Editing a nanobody against a BrnT family toxin

The target was a bacterial toxin of the BrnT family, the toxic partner in a toxin–antitoxin pair.

Target sequence: MTPLQLRFVDNAFKHGVTEDEIWEVFLNRNLSCVIVLYRKSGAEKIYNALGASEAGRYLVIGFVKETERTYRVIHANDMKDFERKRFKKLRHKK

Starting nanobody (VHH) sequence: QVQLVESGGGLVQPGRSLRLSCAASGYYSSIILMAWYRQAPGKQRELVASIDFEDDTDYADSVKGRFTISRDNGKNTVYLQMNSLKPEDTAVYYCNVAFADYWGQGTQVTVSS

Predicted starting complex, target first:
């Protein structure tokens, strides 16, 4: 199985989230990551990965799946209050 | 903190079936890629089957058509259905997120007369 690959568009780092923090969410070592469908446009699906970095920074990362192991990261931001509420709710699902 | 725990192993005769479970304790998480691995004595750990967050699956050639990986709908549990078991399937089976450094105790599967 080949390694996970992340590709970053130019704007992915605009809001001060580092590449390392984005990787920490996708590697999901703390099992905090929740993936939700954000938008569907024709055949293209845009997802949000909601999760915490290893240092506990709560992040929302917008991405597209290109292949089973290659994801294109579009945006990364700190969670806003409503996103943190949604994240908490999604993590308490049975 | 959060653990992946394997279960469902046992001793069975050739041609029989077993169903392995992989459960994460704690809060729900969407794991990008979850996989079953196995390790027989004296051999390297090998990938058996994988499932991604969109339910796309892949299998080792040696198990295609006999094993099925699946996931509980929206849950922290992944399954490996193992049909038509052969002695060469004897191994400790592990579940893990892809690329994890962590390994649990696994669950022993023994296929023998």
């Amino acid at each position: 199985m080949t390694p996970l690959q992340l590709r970053f568009v130019d704007n992915a780092f605009k809001h001060g989230v580092t590449e390392d923090e984005i990787w920490e969410v996708f590697l999901n070592r703390n099992l905090s990551c929740v993936i939700v469908l954000y938008r569907k446009s024709g055949a293209e699906k845009i997802y949000n990965a909601l999760g915490a970095s290893e240092a506990g920074r709560y992040l929302v990362i917008g991405f597209v799946k290109e292949t089973e192991r290659t994801y294109r990261v579009i945006h990364a931001n700190d969670m806003k209050d409503f996103e943190r509420k949604r994240f908490k709710k999604l993590r308490h699902k049975k | 903190q959060v653990q992946l725990v394997e279960s469902g192993g046992g001793l069975v005769q050739p041609g029989r079936s077993l169903r392995l479970s992989c459960a994460a304790s704690g809060y729900y998480s969407s794991i990008i890629l979850m996989a079953w691995y196995r390790q027989a004595p004296g051999k390297q750990r090998e990938l058996v089957a994988s499932i991604d967050f969109e339910d796309d699956t892949d299998y080792a050639d040696s198990v295609k058509g006999r094993f099925t990986i699946s996931r509980d709908n929206g849950k922290n549990t992944v399954y490996l259905q193992m049909n038509s078991l052969k002695p060469e399937d004897t191994a400790v089976y592990y579940c893990n997120v892809a690329f994890a450094d962590y390994w649990g105790q696994g669950t022993q599967v023994t296929v023998s007369s």

The site on the toxin combined strand residues V34, I35, Y47, F63, K65 and Y71 with helix residues F26 and L27. Around them lay loops, including M1–L4, R29–C33, E68, R69 and the tail from R91 to K94. Both chains are numbered sequentially, so nanobody positions do not follow an antibody numbering scheme.

All structures here were computer models of the two proteins together, and all binding outcomes were predictions drawn from them, not measurements. Each design was made from, and compared with, the best one so far, called the parent sequence. Edits always refer to the nanobody.

1. S50→Y/F53→P, both in CDR2, was predicted to diminish binding greatly. Nanobody F53 had rested against target I35, Y47, F63, K65 and Y71, whereas position 50 had made no stable contact. The design could not be placed reliably on the toxin. Proline removes the aromatic ring and constrains the backbone, a plausible cause, although the bulky new tyrosine may also have interfered.

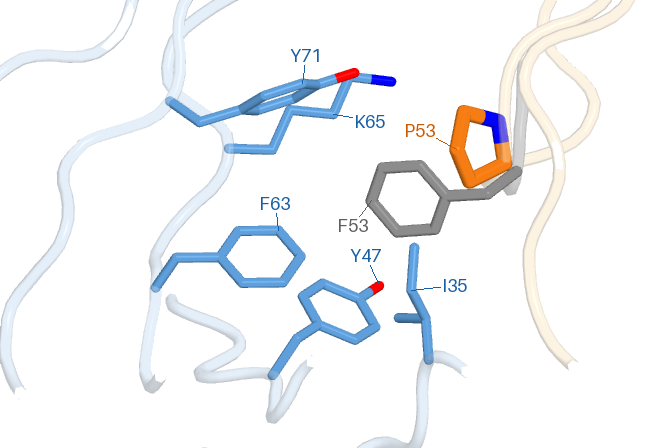
F53→P overlaid on the parent's pose near target I35, Y47, F63, K65 and Y71, with the old side chain in gray, the new one in orange and target residues in blue. Dashes in these pictures mark polar contacts in a single prediction; the text follows the consensus of the predictions, so the two can differ.

2. Y27→F/Y28→E, in CDR1, scored below the parent sequence. Both tyrosines had lain against target R91, with position 27 also touching H92, and position 28 touching V34 and forming a backbone hydrogen bond to R91. The glutamate made a salt bridge with R91, but the phenylalanine held no lasting contact. The nanobody shifted, and its S29 lost target N28 and L31. The new charge pair apparently could not repay these losses.

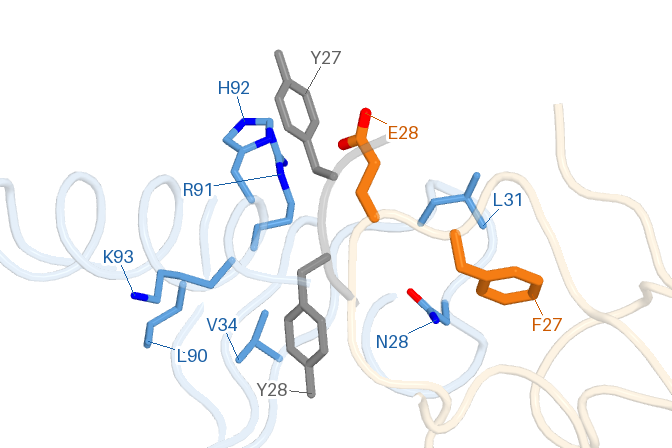
Y27→F/Y28→E with target N28, L31, V34 and L90–K93.

3. F53→R/E54→R scored far below the parent sequence. Nanobody E54 had formed salt bridges with target K45 and K65 and a hydrogen bond with Y47. No dependable pose emerged for the edited design. Two arginines would bring positive charge toward those lysines while removing a ring from a largely hydrophobic patch, and either could have been costly.

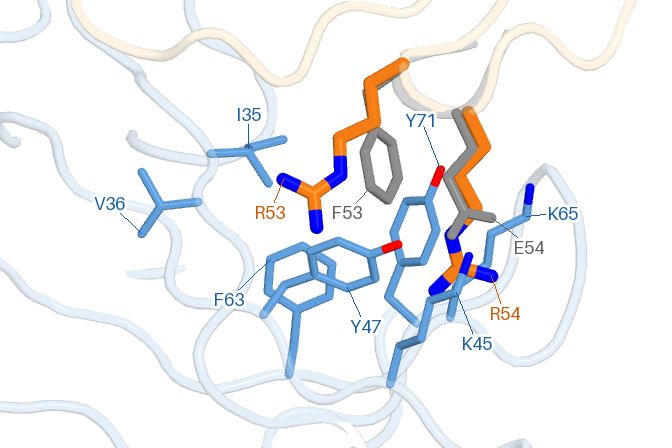
F53→R/E54→R overlaid on the parent's pose, with target I35, V36, K45, Y47, F63, K65 and Y71.

4. I32→L/E54→T was predicted to boost binding. Leucine kept the isoleucine's contacts with target F26, I35 and Y71 and also reached F63. Threonine gave up both salt bridges and the Y47 contacts, making only a hydrogen bond to K65. Meanwhile, nanobody S50, D52 and D56 all engaged target R69. Fuller hydrophobic packing or the resettled CDR2 could explain the gain. Both edits entered the parent sequence.

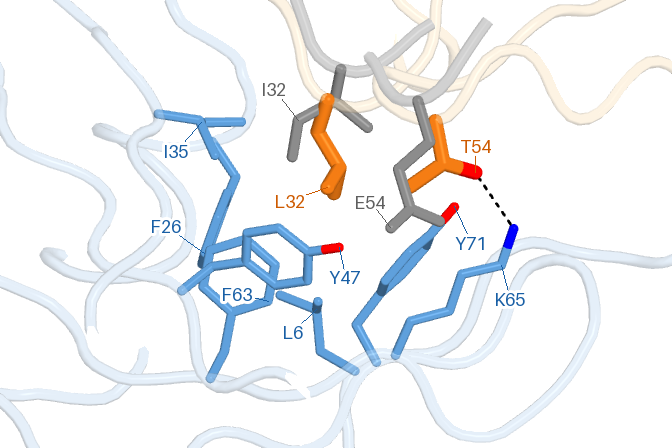
I32→L/E54→T with target L6, F26, I35, Y47, F63, K65 and Y71.

5. L32→F scored about level with the parent sequence. The ring retained all four of the leucine's partners and added target L4. This patch seemed to have room for a larger hydrophobic group without rewarding it, and leucine stayed.

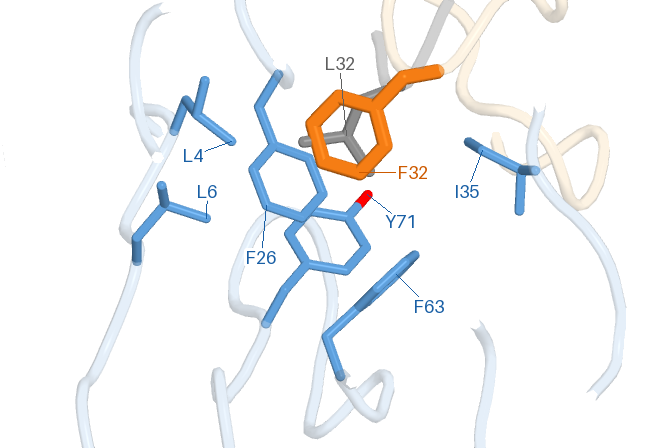
L32→F with target L4, L6, F26, I35, F63 and Y71.

6. L32→A/F53→Y was predicted to diminish binding sharply. The original side chains had shared target I35, F63 and Y71, and without them the model found no convincing placement. Alanine probably left a gap, while tyrosine's hydroxyl may have been hard to accommodate. The two effects could not be separated.

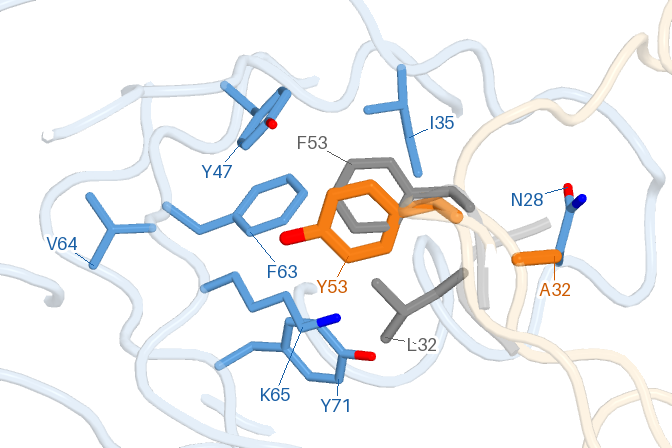
L32→A/F53→Y overlaid on the parent's pose, with target N28, I35, Y47, F63, V64, K65 and Y71.

7. Y27→F alone left predicted binding essentially unchanged. Phenylalanine lay against target R91 and H92 just as tyrosine had, so the hydroxyl appeared dispensable. This pointed to Y28→E as the likelier problem in design 2, although the parent sequence had changed since then. The edit was not kept.

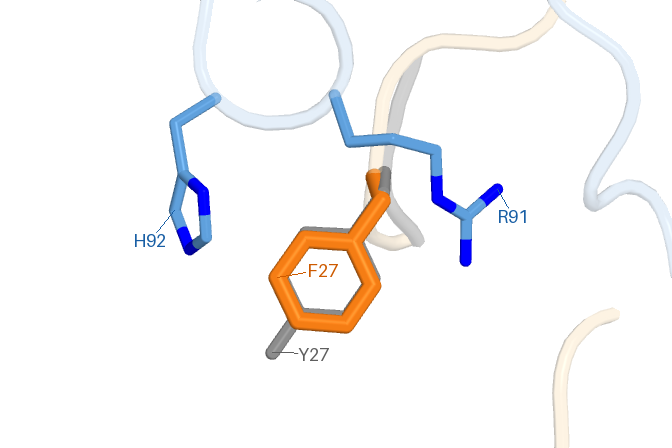
Y27→F with target R91 and H92.

8. With S30→K/V97→A, the design scored below the parent sequence. The CDR1 serine had hydrogen-bonded to the backbone of target C33 and I35 and nestled against V34 and I35. Lysine held none of this, and neighboring nanobody Y28 and S29 lost contacts too. CDR3 position 97 only grazed target L27 before and after, so a poor fit of the long, positive side chain was the more likely explanation.

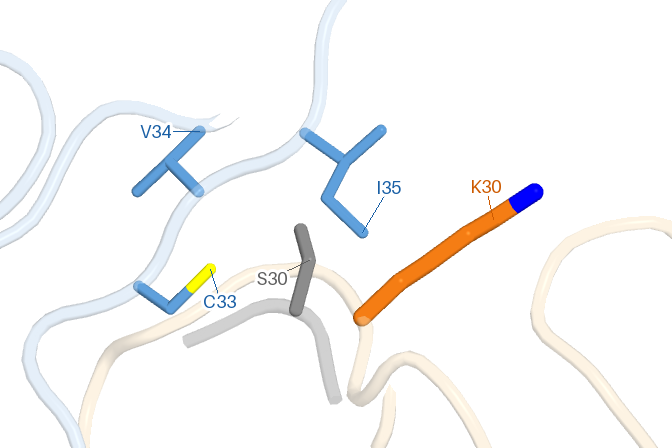
S30→K with target C33, V34 and I35.

9. D52→S was predicted to diminish binding. This CDR2 aspartate had formed salt bridges with target K65 and R69, as well as touching and hydrogen-bonding to Y71. Serine managed only a hydrogen bond to K65, and nanobody S50 and D56 also lost their bonds to R69. Despite small gains elsewhere, this single edit suggested that a negative charge between the two basic residues helped organize the loop's contacts.

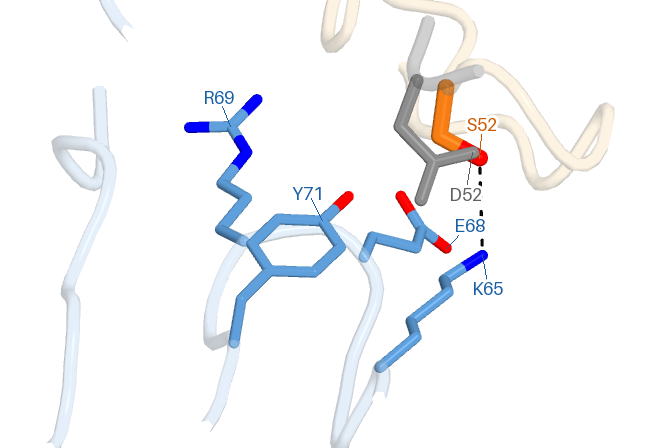
D52→S with target K65, E68, R69 and Y71.

10. S29→D/F53→I scored far below the parent sequence. Nanobody S29 had hydrogen-bonded to target N28 and the backbone of L31 and C33, while F53 had covered I35, Y47, F63 and Y71. The resulting pose was too uncertain to interpret. Isoleucine is hydrophobic but lacks a ring's flat face and reach, and aspartate may also have upset the serine's bonds.

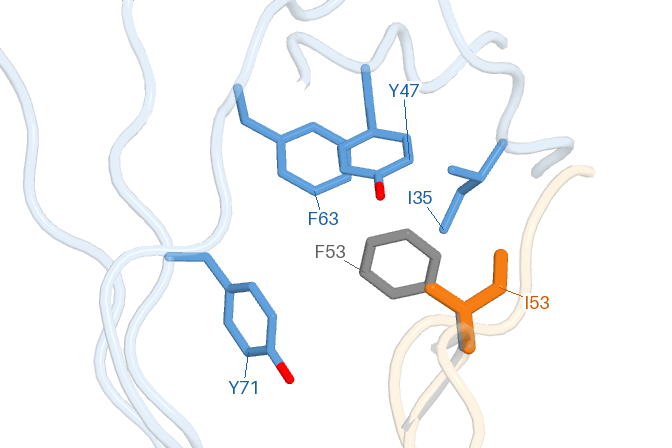
F53→I overlaid on the parent's pose, with target I35, Y47, F63 and Y71.

11. For Y28→I/T54→K, the prediction was greatly diminished binding. The tyrosine had touched target V34, R91 and K93 and made a backbone bond with R91. Isoleucine had no steady partner, and nanobody Y27 also lost R91 and H92. Lysine at 54 lay against target Y47 but lacked the threonine's bond to K65. Release of the toxin's tail and repulsion between lysines were both plausible contributors.

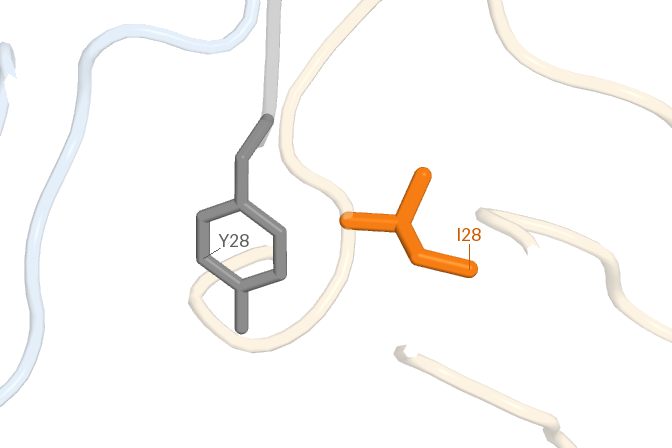
Y28→I with the parent overlaid on the new pose and no target residue near enough to draw.

12. S30→D scored above the parent sequence. Aspartate preserved the serine's bonds to the backbone of target C33 and I35 and its packing against V34 and I35, and a backbone hydrogen bond to N28 appeared. Nanobody D58 lost a bond to target T2. Together with design 8, this suggested that a short hydrogen-bond acceptor suited this strand edge. The edit was carried forward.

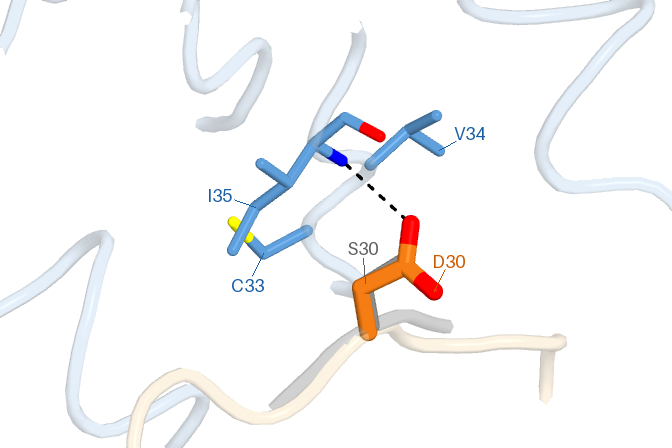
S30→D with target C33, V34 and I35.

13. S29→G/T54→E was predicted to diminish binding. The serine had bonded to target N28 and C33 and touched S32, whereas glycine merely brushed S32, C33 and K94. Nanobody Y28 also lost its hold on target R91. Glutamate at 54 restored the salt bridges with K45 and K65 and the contacts with Y47, but these were apparently not enough to lift the pair of edits.

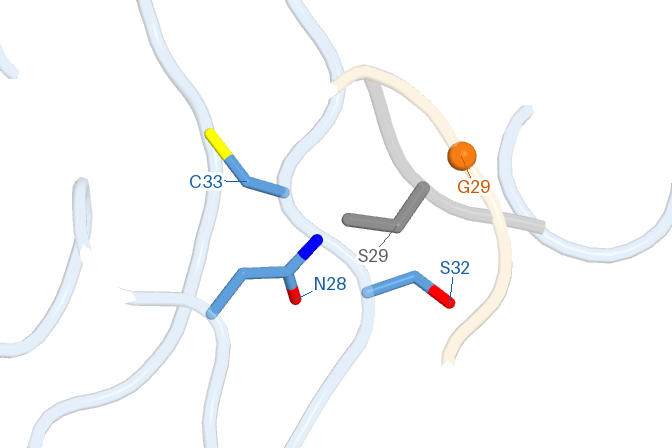
S29→G with target N28, S32 and C33.

14. F53→M/T57→E scored far below the parent sequence. No trustworthy pose remained to replace the packing of nanobody F53 against target I35, Y47, F63 and Y71. Since the CDR2 threonine had scarcely reached target R69, suspicion fell mainly on exchanging a rigid ring for flexible methionine, although the added charge was never tested alone.

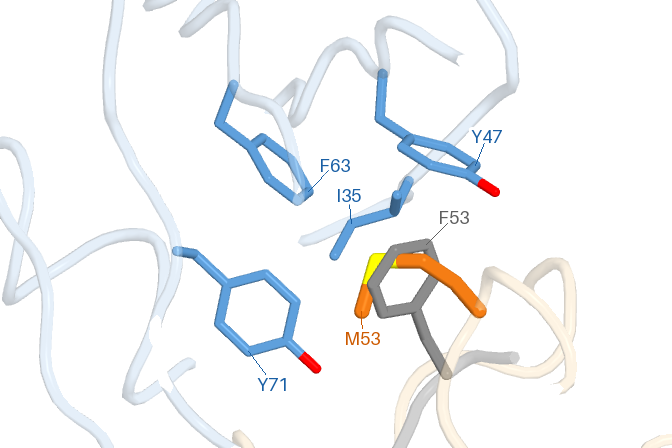
F53→M overlaid on the parent's pose, with target I35, Y47, F63 and Y71.

15. S29→G/D58→H was predicted to boost binding. The pose shifted, and glycine replaced the serine's contacts with backbone hydrogen bonds to target L31 and K94. Nanobody G26 and Y27 gained backbone bonds to K94 as well, while Y28 lost its bond to R91 and D30 its packing on V34 and I35. In CDR2, position 58 moved from target M1 to E68, an acidic neighbor that should suit histidine better than aspartate. Glycine's flexibility may have allowed the new CDR1 arrangement, but design 13 showed that it did not guarantee a gain. Both edits joined the parent sequence.

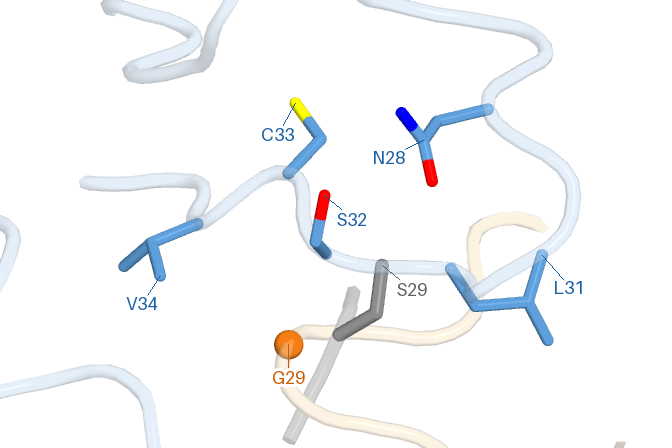
S29→G with target N28 and L31–V34.

16. F99→L, in CDR3, was predicted to diminish binding severely. Phenylalanine had rested on target P3, L4 and R69, but leucine settled against L27 and N28 instead. The nanobody moved, gaining some packing elsewhere while its G26 and Y27 lost their bonds to target K94. As the only edit, it implied that this ring helped hold the whole orientation.

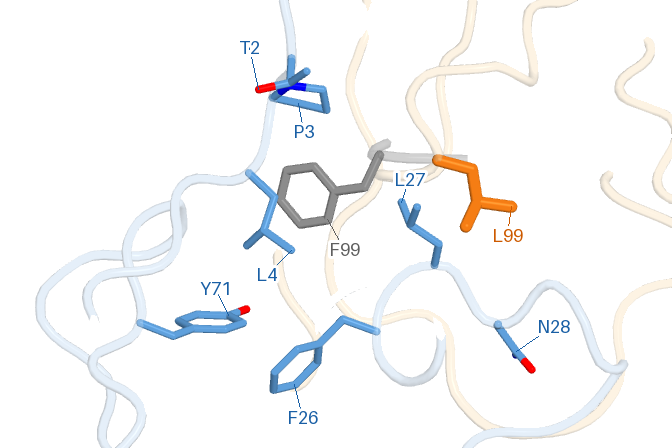
F99→L with target T2–L4, F26–N28 and Y71.

17. L32→I/D101→E scored far below the parent sequence. Isoleucine added target F26 to the leucine's contacts with I35 and Y71, and the CDR3 glutamate formed a salt bridge with R29 where aspartate had had no stable partner. These local gains did not explain the result. The pose shifted, however, and nanobody G26 and Y27 again lost their backbone bonds to target K94, which may have mattered more.

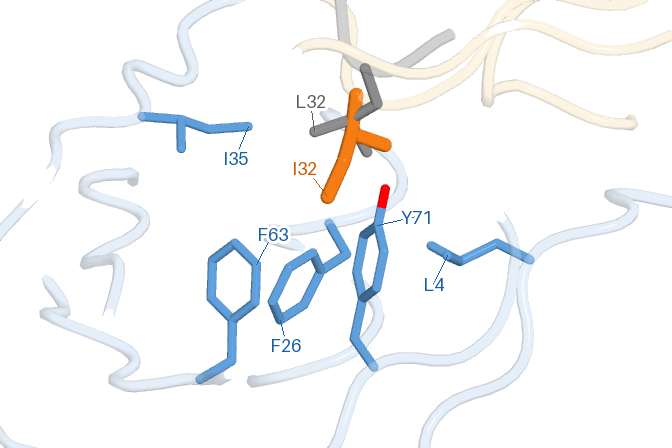
L32→I with target L4, F26, I35, F63 and Y71.

18. F99→M/Y102→K was predicted to diminish binding greatly. Like leucine before it, methionine left target P3, L4 and R69 for L27 and N28. Lysine lost the CDR3 tyrosine's hydrogen bond to the backbone of target R29. In the shifted pose, nanobody Y28 and G29 lost backbone bonds to target H92 and L31, respectively. Design 16 suggested that losing the ring at 99 could suffice, leaving the lysine's share unknown.

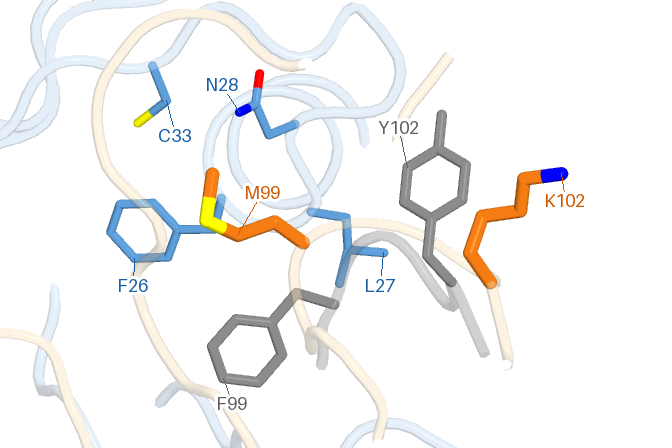
F99→M/Y102→K with the parent overlaid on the new pose, showing target F26–N28 and C33.

The best overall was design 15, which carried S29→G/S30→D/I32→L/E54→T/D58→H. It scored far above the starting nanobody, and its interface was modeled with confidence.

Final sequence: QVQLVESGGGLVQPGRSLRLSCAASGYYGDILLMAWYRQAPGKQRELVASIDFTDDTHYADSVKGRFTISRDNGKNTVYLQMNSLKPEDTAVYYCNVAFADYWGQGTQVTVSS

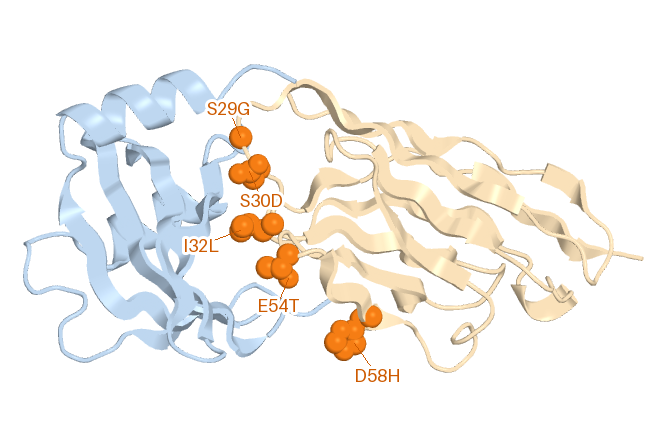
The whole final complex, with the target in pale blue, the nanobody in pale orange and side chains that differ from the start as orange spheres.

For this target, the predictions favored hydrophobic anchors on all three nanobody loops. Phenylalanine at 99, against target P3, L4 and R69, had the most direct support. Phenylalanine at 53 covered target I35, Y47, F63, K65 and Y71, and every replacement left the pose uncertain, though always alongside a second edit. Position 32 did equally well with leucine or phenylalanine beside target I35 and Y71.

The models also favored a CDR1 able to bond with the toxin's backbone, with aromatic residues at 27 and 28 along the target's tail, aspartate at 30 beside target C33 and I35, and glycine at 29 when paired with histidine at 58. In CDR2, they preferred aspartate at 52 near target K65, while neutral threonine sufficed at 54.

The predictions argued against giving up the rings at 28, 53 or 99, and, less directly, against positive side chains at 30 or 54. New salt bridges did not rescue designs in which CDR1 lost its backbone bonds to the toxin's tail.